# Fitting an antibody Fv to a DksA C4-type domain-containing protein

The target, a DksA C4-type domain-containing protein: MMSELEQLKEDICMKSFGRSRNLALAAGQCVKCGTYDLDFRDEPSQREYKLTVWCQSCQDDFFGLGSDGEIAWEEDED

The starting Fv: VH: QVQLQQSDAELVKPGASVKISCKASGYTFTDYGMHWAKQKPEQGLEWIGYILPEVGFAKYNEKFKGKATLTADKSSSTAYMQLNSLTSEDSAVYFCKRPDTYHWGQGTTLTVSS VL: DIQMTQSPASLSVSVGETVTITCRASENIGSFLAWYQQKQGKSPQLLVYAISKLKDGVPSRFSGSGSGTQYSLKINSLQSEDFGSYYCQHLSFLSLTFGGGTRLEIK

Co-folded model of the target and the binder:
């Protein structure tokens, strides 16, 4: 069936990050920052990677999940 | 920095339609999805759906299919939600939200009054 | 899709009491859990993110805990400004799921 949403995700990643989502996923790479360091903290983070193709660090930055507790973007964005 | 500014409160009659806006600033609008939620007075939050602004793809909670239509205008960094065939059950506060933990719109109160 | 079940739906308590609000997720959600406080007529405001981390400015009488599918928000020694509604939320890029909420009222 439908890879329509998957193609749209590919288009967004190419536009926003300059990197193919499909190739990054196949290579075990973060589509956002380009790292090949894909050590995930837990299964939910691995699940989110399959959705966004973001490494743990990029997920942490966006969702405010960092184990160090660094949320600088939140304070700057207020 | 990041702000989601929603349109003003609406008072409308049953059967009408309304279009609520959510203007984003402080980030690249097309990089992230925009979600919408409904909250009736003294009730919980219900997820309505999301839109991916770069590509215009929207997905809806089954409960809101046919009721809500989500669109986005990339040039103005604005997401829209249209609600059709309004009834008193649609009276609520409606929020836009990025999928992160922090950024919510301020809410738009819709009152459907006969 | 992940479902969030929050309890209790409401509480009537006195200033100085301690309360615990719970959320159960239908699947393991790890650290993708936040808690919000909502005052009447306002947007929800972030209290706790990543299970147990307090947003800056949130008093230490609030604490979050949990893992897997079971999560709790605890409020020690309630103050008058703590009355209102509380929501847990599971977060994902393409999915937002809220608990049903807990209305905390003065007794």
């Amino acid at each position: 069936m439908m890879s329509e949403l998957e193609q749209l995700k590919e288009d967004i990643c190419m536009k926003s990050f300059g990197r193919s989502r499909n190739l990054a996923l196949a290579a075990g790479q973060c589509v956002k920052c380009g790292t090949y360091d894909l050590d995930f903290r837990d299964e939910p983070s691995q699940r989110e990677y399959k959705l966004t193709v973001w490494c743990q660090s990029c997920q942490d930055d966006f969702f405010g999940l960092g184990s160090d507790g660094e949320i600088a973007w939140e304070e700057d964005e207020d | 920095q990041v702000q989601l500014q929603q349109s003003d409160a609406e008072l409308v009659k049953p059967g009408a339609s309304v279009k609520i806006s959510c203007k984003a600033s402080g980030y690249t609008f097309t990089d992230y999805g925009m979600h919408w939620a409904k909250q009736k007075p003294e009730q919980g939050l219900e997820w309505i759906g999301y839109i991916l602004p770069e590509v215009g793809f929207a997905k809806y909670n089954e409960k809101f299919k046919g009721k809500a239509t989500l669109t986005a205008d990339k040039s103005s960094s604005t997401a829209y939600m249209q609600l059709n065939s309004l009834t008193s059950e649609d009276s609520a506060v409606y929020f836009c939200k990025r999928p992160d933990t922090y950024h919510w719109g301020q809410g738009t109160t819709l009152t459907v009054s006969s | 899709d992940i479902q969030m079940t929050q309890s209790p739906a409401s509480l009537s308590v006195s200033v100085g009491e301690t309360v615990t609000i719970t959320c159960r997720a239908s699947e393991n959600i790890g650290s993708f859990l936040a808690w919000y406080q909502q005052k009447q007529g306002k947007s929800p405001q972030l209290l706790v993110y990543a299970i147990s981390k307090l947003k800056d400015g949130v008093p230490s009488r609030f604490s979050g805990s949990g893992s897997g599918t079971q999560y709790s928000l605890k409020i020690n020694s309630l103050q008058s400004e703590d009355f209102g509604s509380y929501y847990c939320q599971h977060l994902s890029f393409l999915s937002l799921t809220f608990g049903g909420g807990t209305r905390l009222e003065i007794k």

The site includes a helical stretch from target L5 to S16, a second stretch from P44 to W54 that carries the charged R47 and E48, and a hydrophobic patch around F62, F63 and L65. VH covers the first, VL covers most of the second, and both reach the patch.

Binder residues carry the prefix VH or VL, and numbering is sequential along each chain. Every structure and outcome here is predicted, with no binding measurements involved. Each trial is compared with the reference, the best design so far.

## The hydrophobic patch and its surroundings

Q: Would VH Y102F hurt the binder's grip on the target?

A: No, it is predicted to improve it. In CDR-H3, the tyrosine rests against target W73, whereas phenylalanine lies against F63 and G64. Elsewhere, VH Y32 gains a hydrogen bond to target K32. Losing the hydroxyl probably lets the ring settle into the hydrophobic patch. This variant becomes the reference.

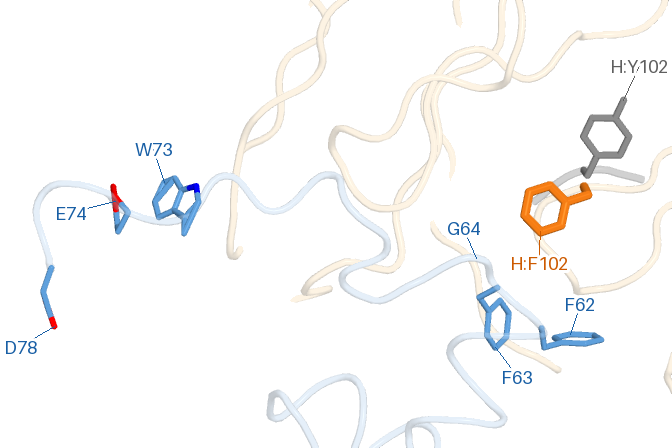
VH Y102F near target F63, G64 and W73, with the old side chain gray, the new one orange and target residues blue. Only one of the repeated predictions is pictured each time, with dashes for its possible hydrogen bonds; only those that persist from model to model count as bonds in the text.

Q: Rate VL G30K: helps, hurts, or neutral?

A: It hurts predicted binding badly and is dropped. This CDR-L1 glycine only grazes target D42 and P44, and with lysine the complex cannot be modelled reliably. A positive charge near D42 looks attractive, but the loop may need glycine's small size or backbone freedom.

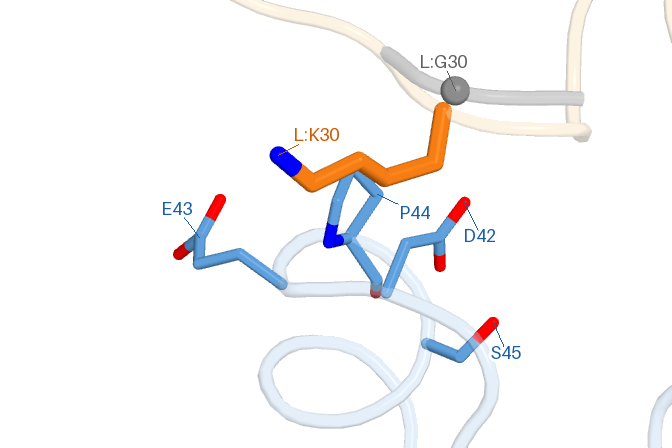
VL G30K, laid onto the reference pose, with target D42, E43, P44 and S45.

Q: Consider VH R98N. Does it raise, lower, or preserve binding?

A: It sharply lowers predicted binding, so arginine stays. At the base of CDR-H3, VH R98 makes only glancing contact with target F62, yet the variant has no dependable binding geometry. Direct contact explains little here; the arginine may support the loop's shape.

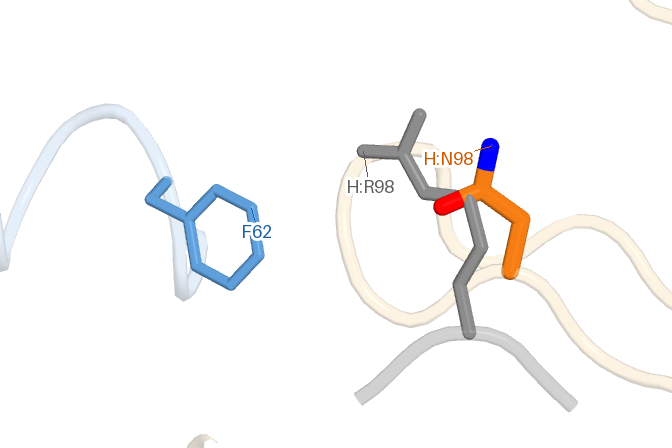
VH R98N with target F62.

Q: Does VL K53Q improve complementarity at the interface?

A: No, computed binding is about the same, and the reference stands. The CDR-L2 lysine hydrogen-bonds to the backbone of target G64, L65 and G66, while glutamine merely brushes S67, D68 and G69. Those bonds may be worth little because water can satisfy the same groups.

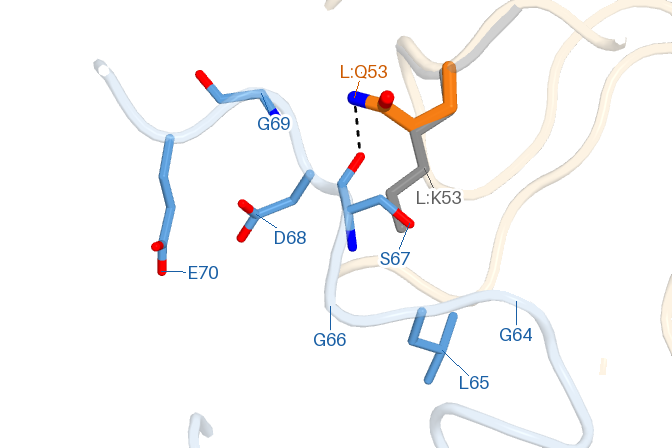
VL K53Q with the target segment from G64 to E70.

Q: Does VL F32W leave binding unchanged?

A: No, predicted binding falls steeply, and phenylalanine is kept. This CDR-L1 ring nestles among target P44, S45, E48, F63 and L65, bridging two parts of the site. Tryptophan yields no trustworthy pose, suggesting that the space cannot take a larger ring.

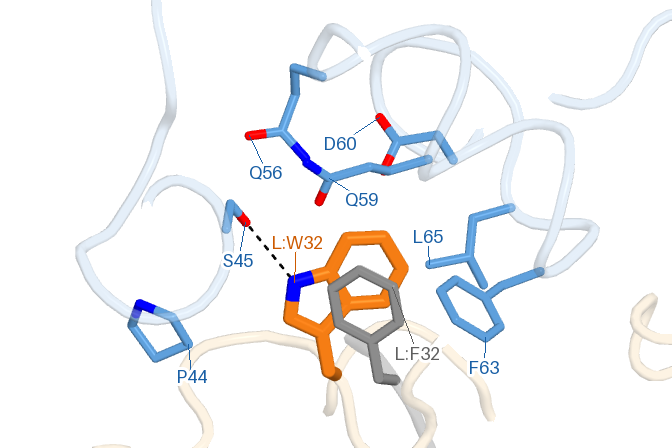
VL F32W with target P44, S45, F63 and L65.

## The VH loops and CDR-L3

Q: Would VH T30I + VH D31Y + VH R98N hurt the binder's grip?

A: Yes, the set is predicted to weaken it greatly and is discarded. In CDR-H1, VH I30 loses threonine's faint touch on target I12 and S16, and VH Y31 leans on S16 where aspartate made a hydrogen bond. VH N98 has no lasting target contact. VH Y32 also lets go of target K32 and W54, and VH T101 loses its bond to the F63 backbone. VH R98N is damaging alone, so the other replacements cannot be judged separately.

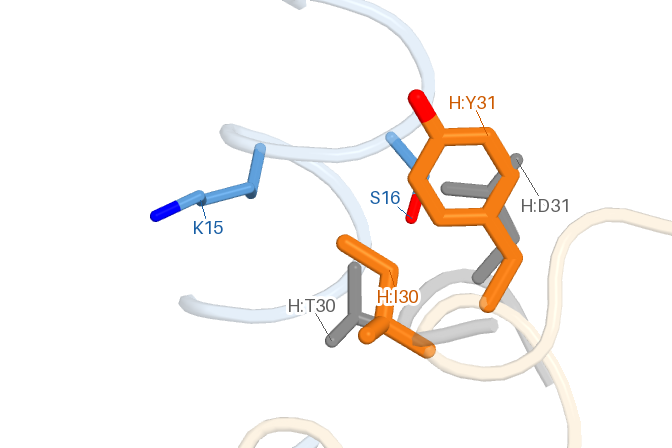
VH T30I + VH D31Y with target K15 and S16.

Q: Rate VH Y32I + VH Y50H + VL S52Q: helps, hurts, or neutral?

A: It hurts severely in the prediction, and the reference stays. VH Y32 hydrogen-bonds to target K32 and lies against W54 and F62; isoleucine does neither. VH H50 in CDR-H2 loses a marginal contact with target L5, and VL position 52 in CDR-L2 has no steady contact either way. VH T101 loses its bond to target F63, and VH F102 comes off F63 and G64. Removing the VH Y32 ring is a plausible cause, though it is not isolated.

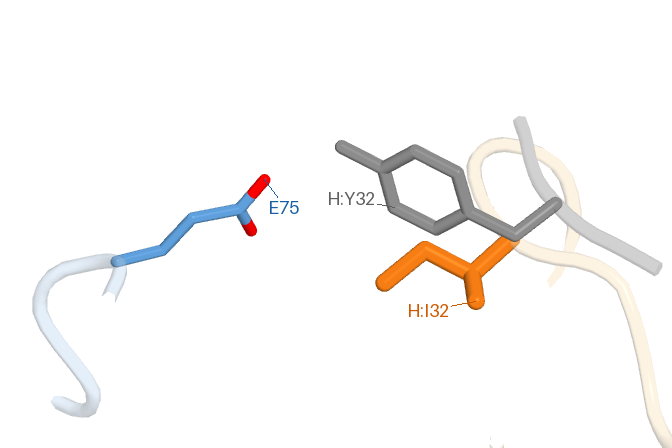
VH Y32I with target E75, the earlier binder laid onto the new pose.

Q: Consider VL L94S. Does it raise, lower, or preserve binding?

A: It greatly lowers expected binding and is not kept. The CDR-L3 leucine sits against target L51, and the serine variant cannot be placed with confidence. A small polar side chain probably leaves that hydrophobic surface uncovered.

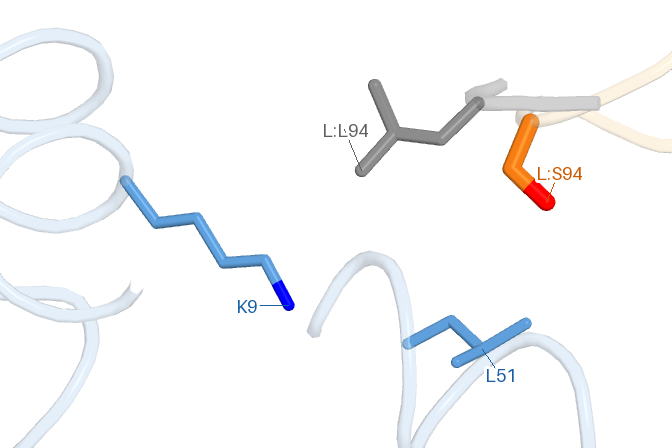
VL L94S with target K9 and L51.

Q: Does VH D100V improve complementarity with the target?

A: No, modelled binding becomes far worse, so aspartate remains. VH D100 in CDR-H3 lies against target F62, which might seem to invite a hydrophobic residue, but valine gives no reliable complex. Its branched side chain may distort the loop, or the carboxylate may help hold the loop together.

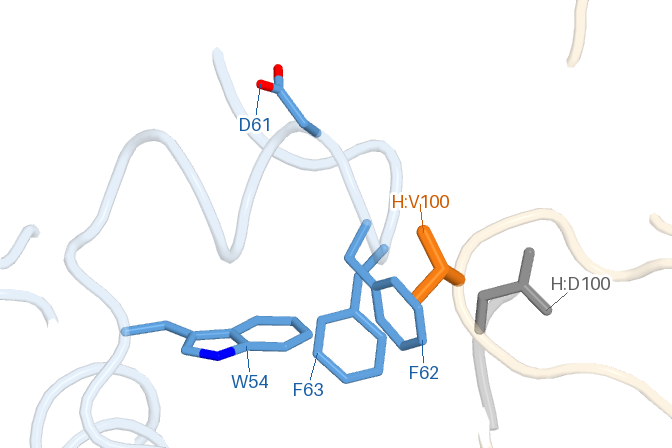
VH D100V, laid onto the reference pose, with target W54, D61, F62 and F63.

Q: Does VL F93Y leave binding unchanged?

A: No, predicted binding rises strongly, making this the new reference. Either ring at this CDR-L3 position fits against target T52, W54 and F62, while the backbone hydrogen-bonds to E48. The only addition is elsewhere, where VH D31 packs against target S16. The contacts do not explain so large a gain, although the hydroxyl may suit a partly polar edge of the aromatic cluster.

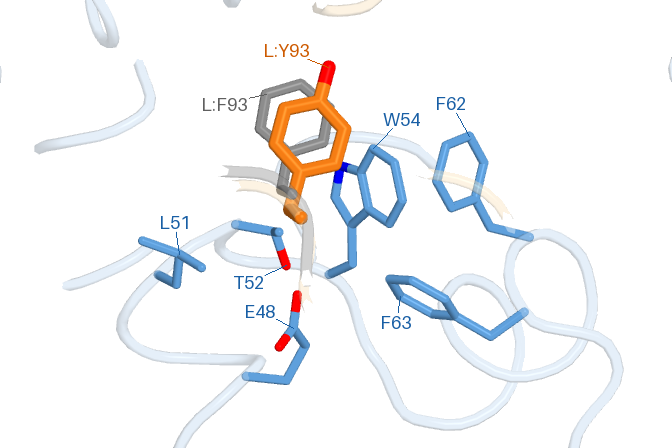
VL F93Y with target E48, T52, W54 and F62.

## CDR-H2 and CDR-L1

Q: Would VH Y50A + VH L52F + VL S31D hurt the binder's grip?

A: Yes, it would weaken predicted binding a great deal, and none of these is kept. VH A50 loses the light touch on target L5, while VH F52 still meets I12. VL S31 only skims target D42 and L65; aspartate packs against L65 and forms a salt bridge with R41, but sits close to the like charge of D42. The pose shifts: VH V55 reaches target D11, VH D31 leaves S16, and VH Y32 loses its bond to K32. Charge repulsion or the reshaped CDR-H2 could be responsible.

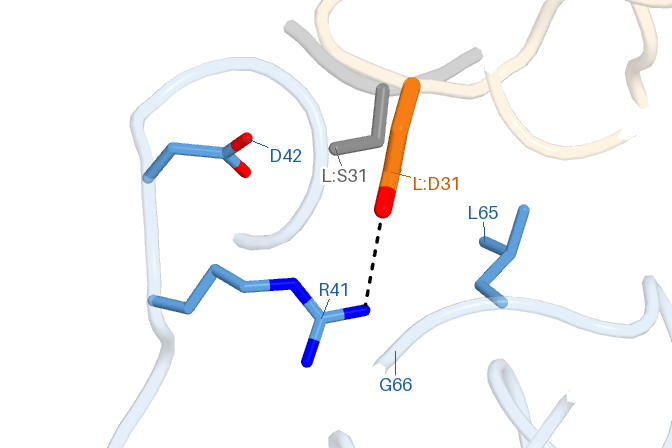
VL S31D with target R41, D42, L65 and G66.

Q: Rate VL F32W, now alongside VL Y93: helps, hurts, or neutral?

A: It again hurts predicted binding badly and is dropped. Phenylalanine still fits among target P44, S45, E48, F63 and L65, and tryptophan again leaves the pose uncertain. The apparent size limit holds in both backgrounds.

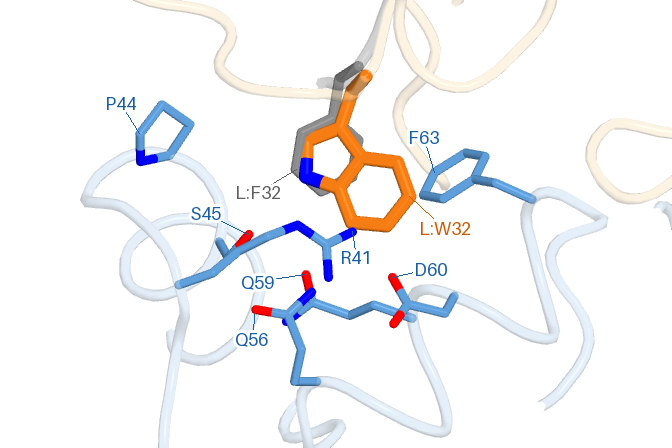
VL F32W with target R41, P44, S45 and F63.

Q: Consider VH F57W + VL N28W + VL L94Y. Does it raise, lower, or preserve binding?

A: It raises predicted binding, and all three enter the reference. VH W57 in CDR-H2 covers target L5 and L8, as phenylalanine did. VL Y94 keeps target L51 and adds K9. In CDR-L1, VL W28 retains the contact with target P44 and its own backbone's bond to R47, and spreads onto D42, E43 and W73. VL I51 now meets target W73 too, and framework VL G66 bonds backbone to backbone with target E74. Larger rings probably bury more surface, but this trial alone cannot divide the credit.

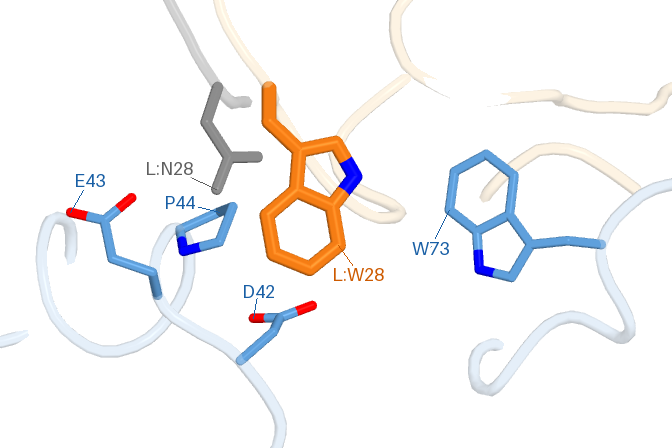
VL N28W with target D42, E43, P44 and W73.

Q: Does the reversal VL W28N improve complementarity?

A: No, computed binding is essentially unchanged, so tryptophan stays. Asparagine keeps target P44 and R47 but gives up D42, E43 and W73. The new contacts of VL I51 and VL G66 vanish, while VL K53 bonds to the backbone of target G66. The previous gain therefore probably comes from VH W57, VL Y94 or both.

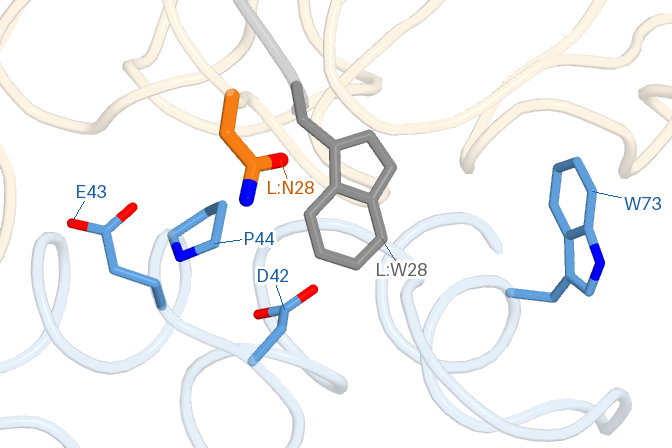
VL W28N with target D42, E43, P44 and W73.

## Around target E48, W54 and F62

Q: Does VH Y32R + VL F32P + VL Y49F leave binding unchanged?

A: No, predicted binding drops sharply, and the set is rejected. The Fv adopts a different pose. VH R32 trades target K32, W54 and F62 for a bond to the D61 backbone and a salt bridge with E74. VL P32 touches target E70 instead of the pocket between P44 and F63, and framework VL position 49 moves from target G64 to W73. Losing two central rings probably removes anchors for the original orientation.

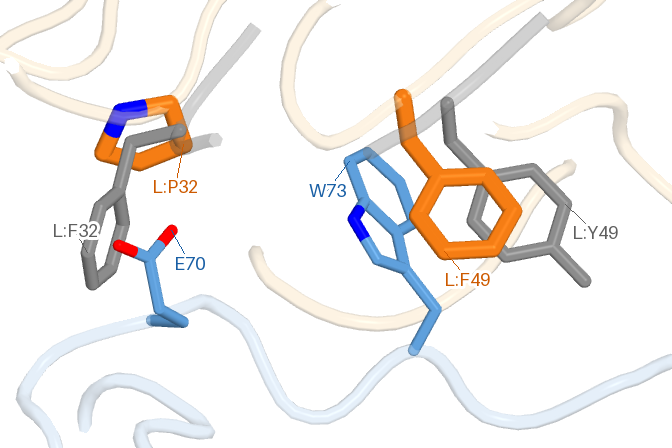
VL F32P + VL Y49F with target E70 and W73, the earlier binder laid onto the new pose.

Q: Would VH Y32L + VH L52V + VL Y94A hurt the binder's grip?

A: Yes, expected binding is much weaker, and the reference holds. VH L32 keeps target F62 but loses K32 and W54. VH V52 still meets target I12, although VH V55 no longer does. VL A94 loses target K9 and scarcely reaches L51, and the VL G66 bond to target E74 disappears. Every side chain shrinks, so the combined loss of packing is a likely cause.

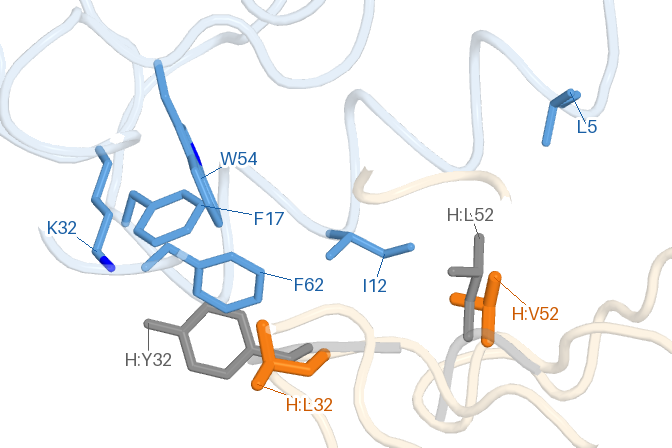
VH Y32L + VH L52V with target I12, K32, W54 and F62.

Q: Rate VL S92F: helps, hurts, or neutral?

A: It hurts modelled binding heavily, so serine stays. This CDR-L3 serine hydrogen-bonds to target E48, whereas phenylalanine finds no stable contact. The pose shifts, parting VL I51 from target W73 and VL G66 from target E74. A bulky nonpolar ring cannot replace that bond and may also crowd the loop.

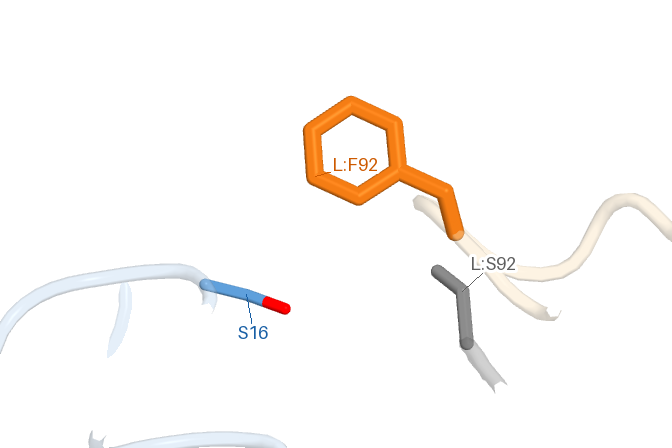
VL S92F with target S16, the earlier binder laid onto the new pose.

## The whole interface

The best design carries VH F57W + VH Y102F + VL N28W + VL F93Y + VL L94Y. It is predicted to bind far better than the start, with a confidently modelled interface.

Its sequence: VH: QVQLQQSDAELVKPGASVKISCKASGYTFTDYGMHWAKQKPEQGLEWIGYILPEVGWAKYNEKFKGKATLTADKSSSTAYMQLNSLTSEDSAVYFCKRPDTFHWGQGTTLTVSS VL: DIQMTQSPASLSVSVGETVTITCRASEWIGSFLAWYQQKQGKSPQLLVYAISKLKDGVPSRFSGSGSGTQYSLKINSLQSEDFGSYYCQHLSYYSLTFGGGTRLEIK

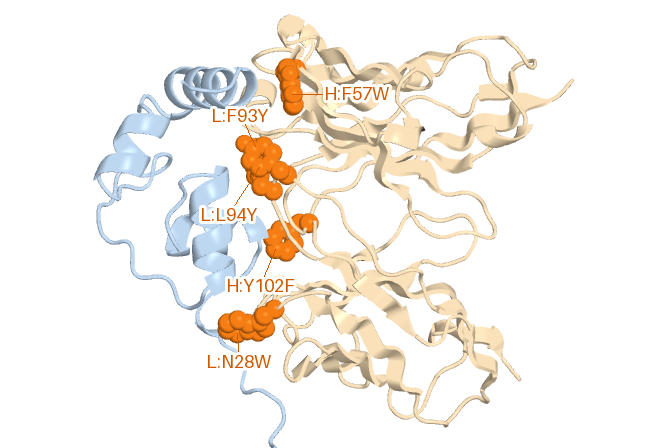
The final complex, with the target pale blue, the binder pale orange and side chains that differ from the start as orange spheres.

The predictions favor well-fitted aromatic rings around target W54, F62 and F63: tyrosine at VL 93, phenylalanine at VL 32 and VH 102, and probably tyrosine at VH 32, which is only replaced in combinations. They favor a substantial side chain at VL 94 over target L51, with VL Y94 and VH W57, over target L5 and L8, supported jointly. Beside target E48, VL 92 appears to need a small hydrogen-bonding residue. VL 28 and VL 53 tolerate the alternatives tried, despite visible changes in contacts.

The predictions argue against tryptophan at VL 32, phenylalanine at VL 92 and small residues at VL 94. They also favor keeping VL G30, VH R98 and VH D100, whose modest target contacts may hide a role in shaping the loops that present those rings.